Designing a minibinder for NTF2-related export protein

Target, NTF2-related export protein: MASVDFKTYVDQACRAAEEFVNVYYTTMDKRRRLLSRLYMGTATLVWNGNAVSGQESLSEFFEMLPSSEFQINVVDCQPVHDEATPSQTTVLVVICGTVKFEGNKQRDFNQNFLLTAQASPSNTVWKIASDCFRFQDWAS

Starting binder: PRELIREVRRLLERIRNSDSKEEILRDAMRVVRLARDYFPEKADRYEGYLERSAGDFDDLKIFAVLVARSFIRALEEQQ

Computed backbone of the complex, before any changes:
């Protein structure tokens, strides 16, 4: 582990995060009923200041949201320092883009994920632990 | 409950066609009041969502539609 530099570590995490973001928003727009599967069972969402937690509440919330069309402009990511999550590989993902919900005008949004890696013998599985979504100029 | 479902569907259509935050909030809170006897905990939660979202037209409209749709589904599942 001493030979892996910080830049390589960040690059690997960012590739994983970018792949996750692509899957997430494709699922959000095209396969909404599967979206909650990308969240941990203990995951929390804050949506424009409203807290939604618990697998059933998240599933209902997403299913009842109007149809959406997301366009992603920027994705930044950074592994969370070991001191903050000593026994868990965790990545902070910051997303900016636009969204149009059916019946509404297009809005700029910001979204943050805290992704956690689920170790397995053959694959790393990423899940959302925390999610914060906000229309960028909410209430003008 | 058929009459209730019909009224909630009517309010949902009014919400979808409205350009007024005040009208949307009024209609959505009426949905909450109509369904409270059947689903008191859900009604309390959704009242909170509506109050917190009332400052932004798009956020309010999204939650108002969500509230009405969720109660319609819940009422239909009781039949």
């Amino acid at each position: 582990m001493a030979s892996v530099d910080f830049k390589t570590y960040v690059d690997q995490a960012c590739r994983a995060a970018e792949e996750f973001v692509n899957v997430y928003y494709t699922t959000m727009d095209k396969r909404r009923r599967l979206l909650s599967r990308l969240y941990m069972g203990t995951a929390t969402l804050v949506w424009n200041g409203n807290a939604v937690s618990g697998q059933e509440s998240l599933s209902e919330f997403f299913e009842m949201l109007p149809s959406s069309e997301f366009q992603i402009n920027v994705v930044d990511c950074q592994p969370v320092h070991d001191e903050a999550t000593p026994s868990q590989t965790t990545v902070l993902v910051v997303i900016c883009g636009t969204v149009k919900f059916e019946g509404n005008k297009q809005r700029d949004f910001n979204q943050n994920f805290l992704l956690t890696a689920q170790a397995s013998p053959s694959n790393t599985v990423w899940k959302i632990a925390s999610d914060c979504f906000r229309f960028q100029d909410w209430a003008s | 409950p058929r009459e209730l479902i019909r009224e909630v569907r009517r309010l949902l259509e009014r919400i979808r066609n409205s350009d007024s935050k005040e009208e949307i909030l009024r209609d959505a809170m009426r949905v909450v009041r109509l369904a409270r006897d059947y689903f008191p905990e859900k009604a309390d939660r959704y009242e909170g969502y509506l109050e917190r979202s009332a400052g932004d037209f798009d956020d309010l409209k999204i939650f108002a539609v969500l509230v009405a749709r969720s109660f319609i589904r819940a009422l239909e599942e009781q039949q």

All structures and binding effects described here are computed, and only experiments could confirm them.

1. What happens with methionine in place of binder Arg52, which touches and hydrogen-bonds to target Asn50? Prediction: The swap comes out far behind, with no reliable bound structure. Methionine's side chain cannot donate a hydrogen bond, which may explain the loss. The starting binder remains the parent sequence, the best design so far.

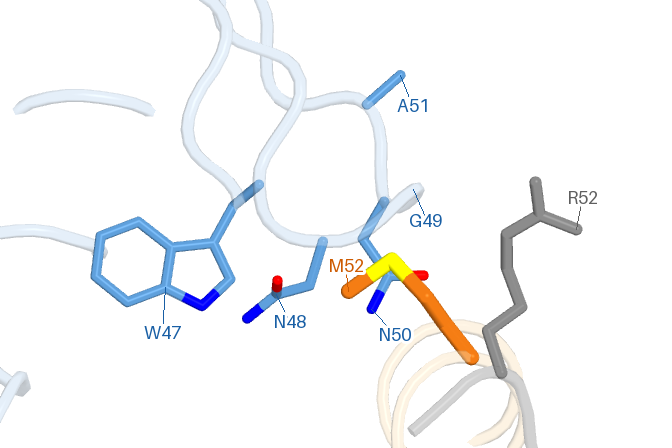
Methionine (orange) in place of Arg52 (gray), overlaid on the parent's pose near target Asn50 (blue). Dashes in these pictures mark polar contacts in a single prediction; the text follows the consensus of the predictions, so the two can differ.

2. Binder Arg69 hydrogen-bonds to the backbone of target Met64, binder Arg73 forms a salt bridge with target Glu63, and both rest against Met64. What about valine in place of Arg69 and tyrosine in place of Arg73? Prediction: The calculation strongly disfavors the pair, which is dropped. No dependable complex emerges, perhaps because both polar links are sacrificed.

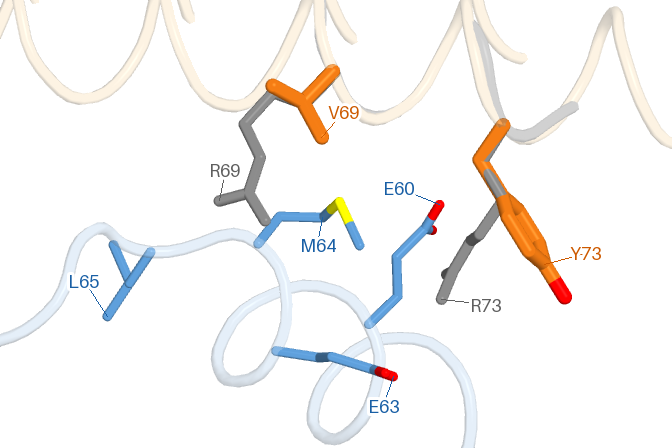
Valine and tyrosine in place of Arg69 and Arg73, overlaid on the parent's pose near target Glu63 and Met64.

3. Binder Asp58 hydrogen-bonds to target Asn104 and pairs with target Arg107. What follows from serine in place of Asp58, plus methionine in place of Arg73, the partner of target Glu63? Prediction: The swaps are expected to reduce affinity greatly and are discarded. The binder's placement is uncertain, plausibly because neither neutral side chain can form a salt bridge.

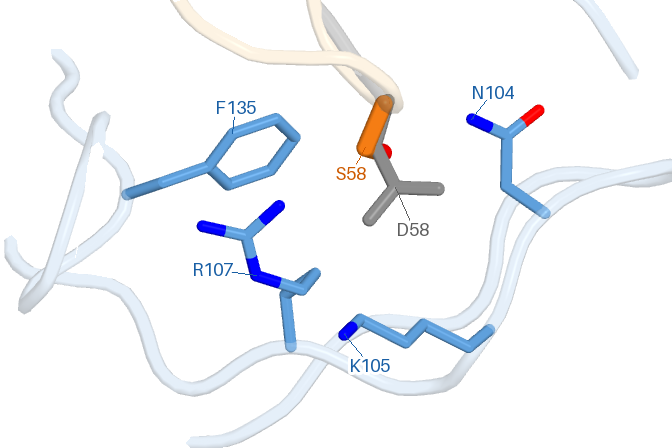
Serine in place of Asp58, overlaid on the parent's pose near target Asn104 and Arg107.

4. Binder Asp59 hydrogen-bonds to target Trp47, Asn48 and Trp138. How does asparagine in place of Asp59 fare alongside glutamate in place of Asp58, the partner of target Arg107? Prediction: The pair is predicted to be harmless but no real gain, so the parent sequence stays. Glu58 retains the salt bridge, while Asn59 contacts only target Asn48, suggesting that the bonds to the tryptophans are dispensable here.

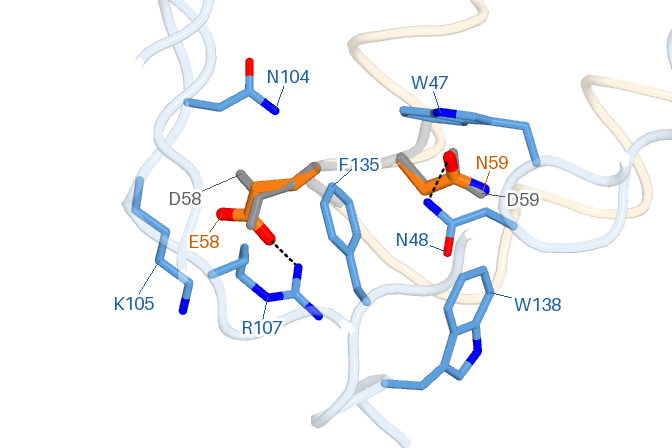
Glutamate and asparagine in place of Asp58 and Asp59, near target Asn48, Arg107 and Trp138.

5. Binder Gly55 sits in a loop, just grazing target Trp138 and Ala139. What does tryptophan in place of Gly55 do? Prediction: It falls far behind, yields no convincing complex and is dropped. The loop may need glycine's flexibility or lack room for a large ring.

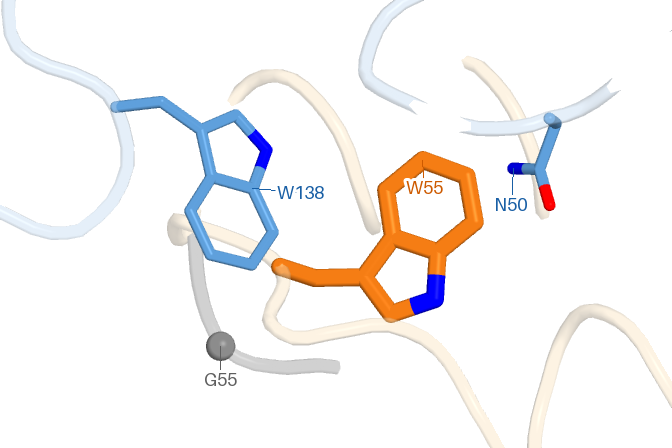
Tryptophan in place of Gly55, overlaid on the parent's pose near target Asn50 and Trp138.

6. Binder Tyr49 lies against target Asn50, and binder Lys61 brushes target Gly103 and Asn104. What about glutamine in place of Tyr49 and glutamate in place of Lys61? Prediction: The pair is strongly disfavored and set aside. Gln49 hydrogen-bonds to the backbone of target Ala51, and Glu61 to target Asn104. However, binder Asp56, Asp58 and Asp59 lose hydrogen bonds, which may outweigh those gains.

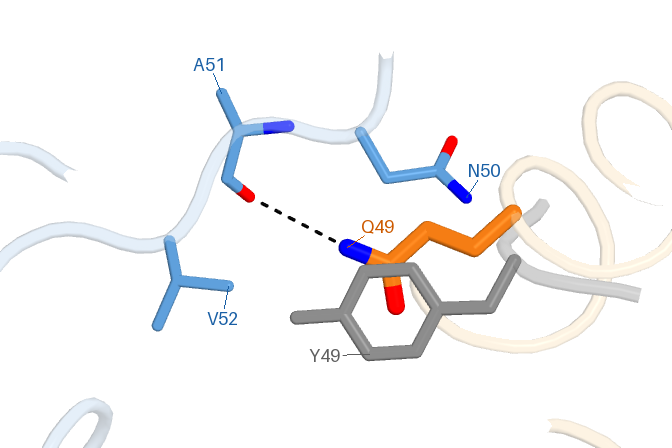
Glutamine in place of Tyr49, near target Asn50, Ala51 and Val52.

7. Binder Lys42 forms a salt bridge with target Glu60, while binder Leu66 nestles against target Phe61 and Met64. What comes of histidine in place of Lys42 and glutamine in place of Leu66? Prediction: A large drop in affinity is expected, and neither swap is kept. No reliable binding arrangement appears. Losing the charge pair or putting a polar amide against a greasy patch could be responsible.

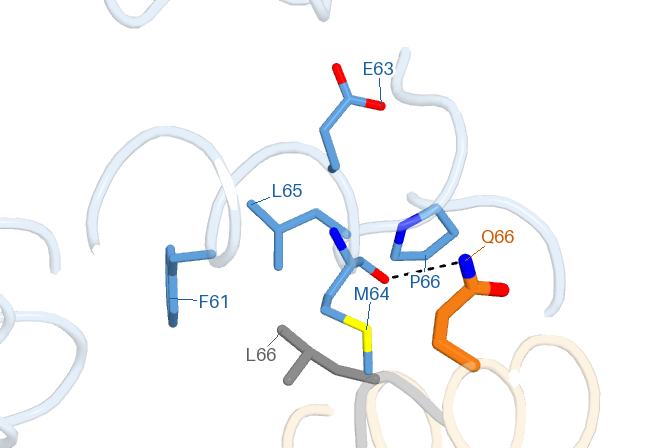
Glutamine in place of Leu66, near target Phe61 and Met64.

8. What happens with glutamine in place of binder Asp58 and threonine in place of Asp59, whose partners include target Arg107 and Asn48 respectively? Prediction: The variant comes out behind, leaving the parent sequence unchanged. Gln58 hydrogen-bonds to Arg107 without a salt bridge, Thr59 touches only target Trp138, and binder Arg69 and Arg73 lose polar links. Comparison with trial 4 suggests that negative charge at position 58 matters, though threonine may contribute.

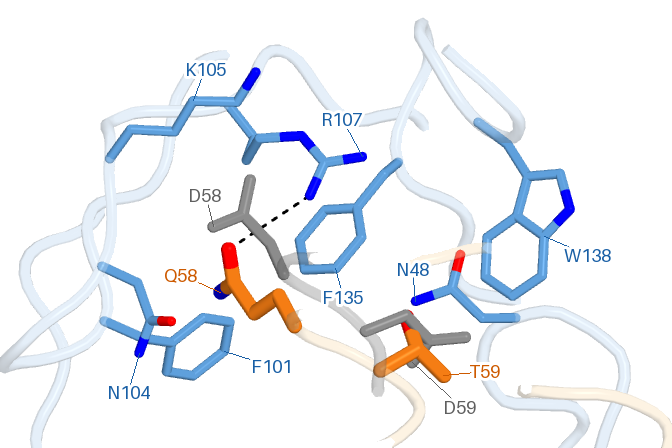
Glutamine and threonine in place of Asp58 and Asp59, near target Asn48, Arg107 and Trp138.

9. Binder Arg52 bonds to target Asn50, and binder Arg73 to target Glu63. How do lysine in place of Arg52 and tryptophan in place of Arg73 fare? Prediction: Together they are predicted to be very harmful and are discarded. The complex is poorly defined, possibly because tryptophan cannot form a salt bridge or because lysine lacks arginine's bonding geometry.

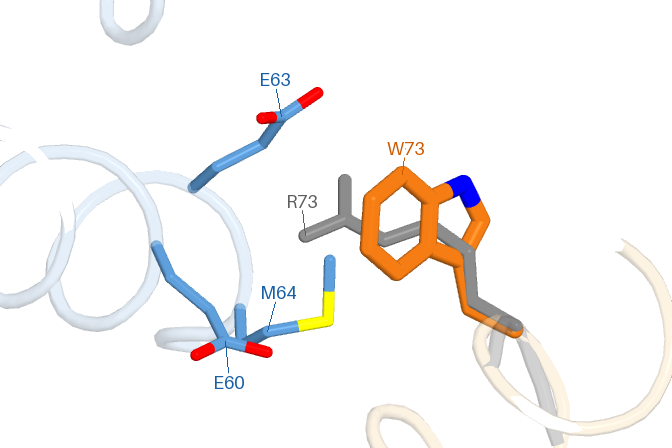
Tryptophan in place of Arg73, overlaid on the parent's pose near target Glu63 and Met64.

10. What does tyrosine in place of binder Asp58 do alone, where aspartate contacts target Asn104, Lys105 and Arg107? Prediction: The calculation strongly disfavors it and finds no trustworthy placement, so the parent sequence stands. A bulky neutral ring probably suits this positively charged patch poorly.

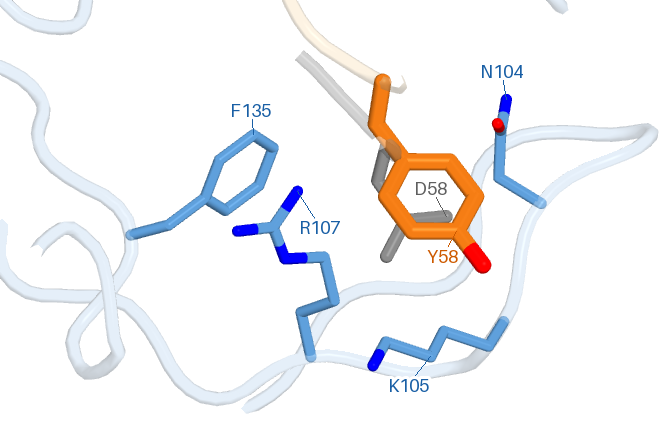
Tyrosine in place of Asp58, near target Asn104, Lys105 and Arg107.

11. Binder Lys61 only skims target Gly103 and Asn104. What about methionine in place of Lys61? Prediction: The swap comes out far behind, without a dependable bound structure, and is dropped. Lysine's sparse contacts do not explain this.

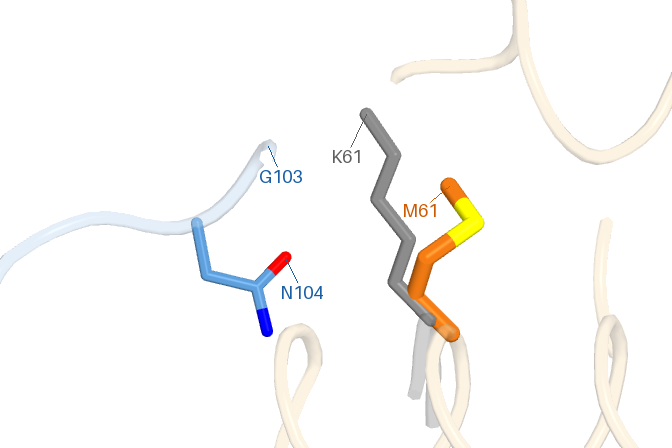
Methionine in place of Lys61, near target Gly103 and Asn104.

12. Binder Ala35, in helix 2, has no lasting target contact, while binder Tyr49, in helix 3, touches target Asn50. What follows from glycine in place of Ala35 and tryptophan in place of Tyr49? Prediction: The variant comes out far ahead and becomes the parent sequence. Trp49 reaches target Trp47, Val52 and Phe61 as well as Asn50. Binder Lys61 gains a hydrogen bond to the backbone of target Gly103, while binder Asp59 loses its bond to target Trp47. The larger ring plausibly buries more hydrophobic surface, but neither swap is tested alone.

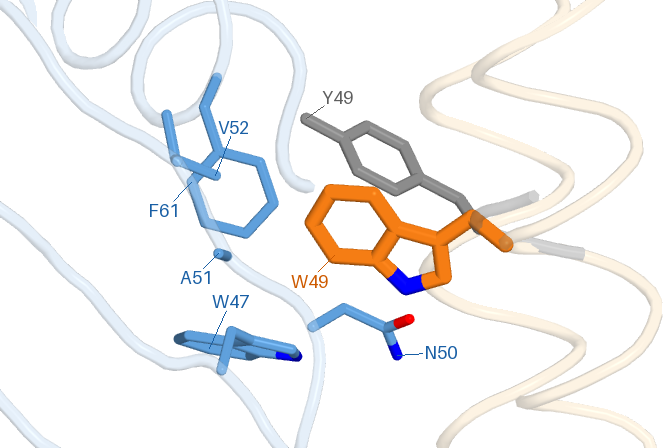
Tryptophan in place of Tyr49, near target Trp47, Asn50, Val52 and Phe61.

13. From its loop, binder Asp56 pairs with target Arg107 and touches target Trp138. What does alanine in place of Asp56 do? Prediction: It is expected to reduce affinity sharply and is not kept. Ala56 makes no lasting contact, and Arg107 trades its salt bridge with binder Asp58 for one with Asp59, while Asp58 pairs with target Lys105. The rearranged network apparently cannot replace the missing carboxylate.

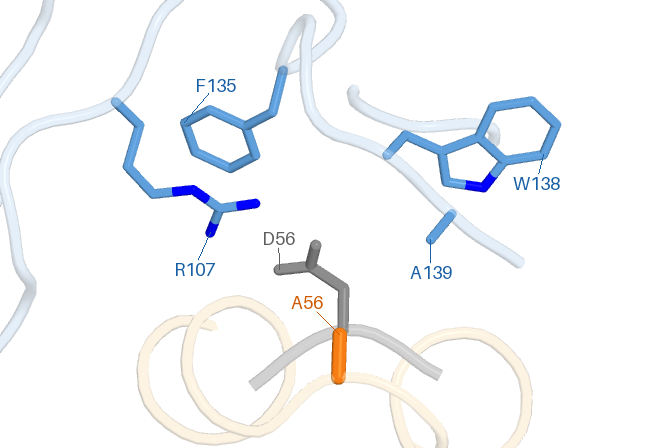
Alanine in place of Asp56, near target Arg107, Trp138 and Ala139.

14. Binder Ser53 lightly touches target Asn50 and Trp138, and binder Arg73 pairs with target Glu63. What about tyrosine in place of Ser53 and glutamine in place of Arg73? Prediction: The pair is strongly disfavored and discarded. No clear binding arrangement emerges, perhaps through crowding at position 53 or loss of the salt bridge.

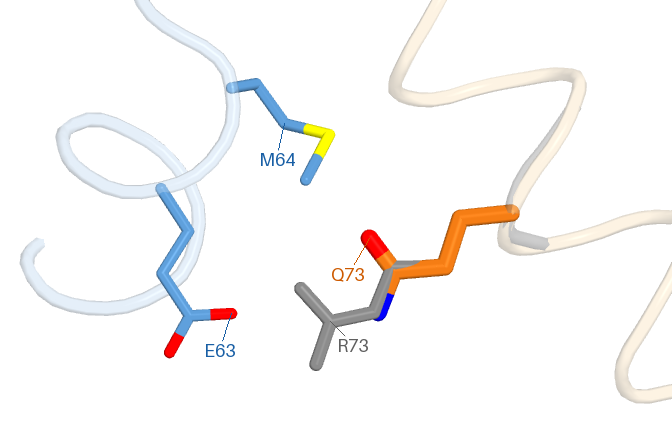
Glutamine in place of Arg73, overlaid on the parent's pose near target Glu63 and Met64.

15. Binder Phe63, in helix 4, touches target Phe61 in the starting design but has no consistent contact in the parent sequence. How does methionine in place of Phe63 fare? Prediction: The swap is expected to enhance affinity and joins the parent sequence. Met63 settles against target Trp47 and Phe61, probably because a flexible chain fits better than a rigid ring. Binder Arg52 and Ser53 gain hydrogen bonds to the target's Gly49 backbone and Asn50 respectively, although binder Trp49 leaves target Trp47 and binder Asp59 loses its bond to target Asn48.

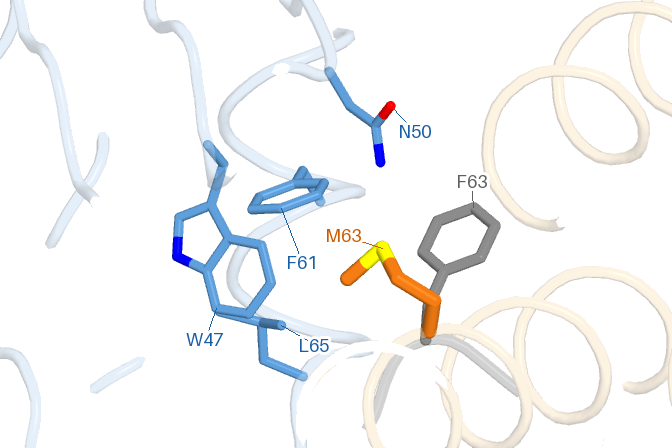
Methionine in place of Phe63, near target Trp47 and Phe61.

16. Binder Asp56 pairs with target Arg107, while binder Ile62 sits among target Trp47, Pro66, Phe101, Asn104 and Phe135. What comes of tryptophan in place of Asp56 and threonine in place of Ile62? Prediction: The combination is predicted to be very harmful and is dropped. Its placement is unreliable, likely reflecting the lost charge, a smaller polar residue in a mostly hydrophobic pocket, or both.

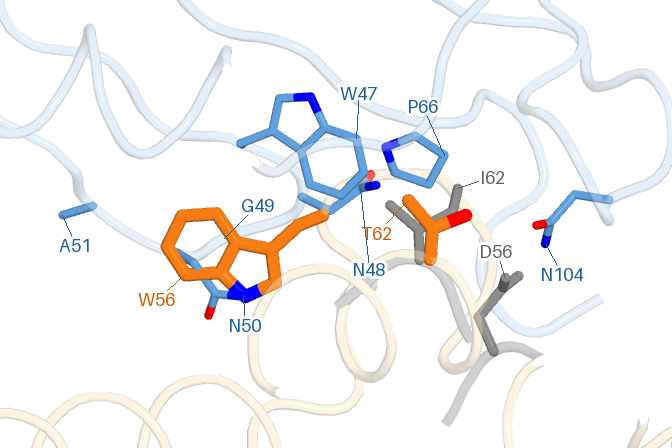
Tryptophan and threonine in place of Asp56 and Ile62, overlaid on the parent's pose near target Trp47, Pro66 and Asn104.

17. Binder Ser53 now hydrogen-bonds to target Asn50, and binder Arg69 to the backbone of target Met64 and Leu65. What happens with asparagine in place of Ser53 and valine in place of Arg69? Prediction: The variant falls far behind, gives no convincing complex and is discarded. Valine cannot make arginine's hydrogen bonds, a possible cause shared with trial 2, though neither trial isolates it.

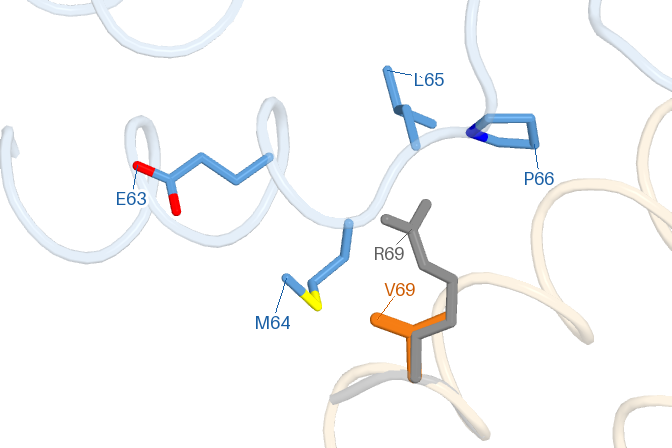
Valine in place of Arg69, overlaid on the parent's pose near target Met64 and Leu65.

The best design overall carries Gly35, Trp49 and Met63. It comes out far ahead of the starting binder in the prediction, with a confidently modelled interface.

Final binder: PRELIREVRRLLERIRNSDSKEEILRDAMRVVRLGRDYFPEKADRYEGWLERSAGDFDDLKIMAVLVARSFIRALEEQQ

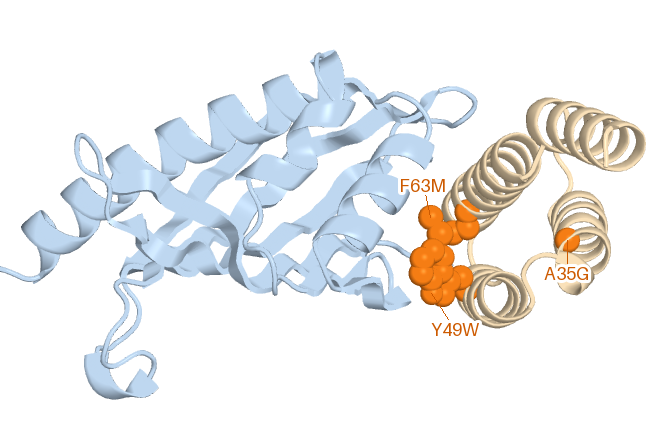
The final complex, with the target pale blue, the binder pale orange and the changes at positions 35, 49 and 63 as orange spheres.

Against this target, the predictions favor a hydrophobic center on binder helices 3 and 4: a large aromatic at 49 (tested only alongside Gly35), flexible methionine at 63, and aliphatic side chains at 62 and 66. Together these cover target Trp47, Val52, Phe61, Met64, Phe101 and Phe135.

Around that center, they favor acidic residues at binder positions 56 and 58, facing target Arg107, and arginine at 52, facing target Asn50. Binder Lys42, Arg69 and Arg73 also appear worth keeping near target Glu60, Met64 and Glu63, though that evidence comes from paired swaps. The calculations argue against neutralizing the salt bridges, making the center polar, putting a bulky ring at binder Gly55, or assuming that a lightly contacting residue such as binder Lys61 is free to change.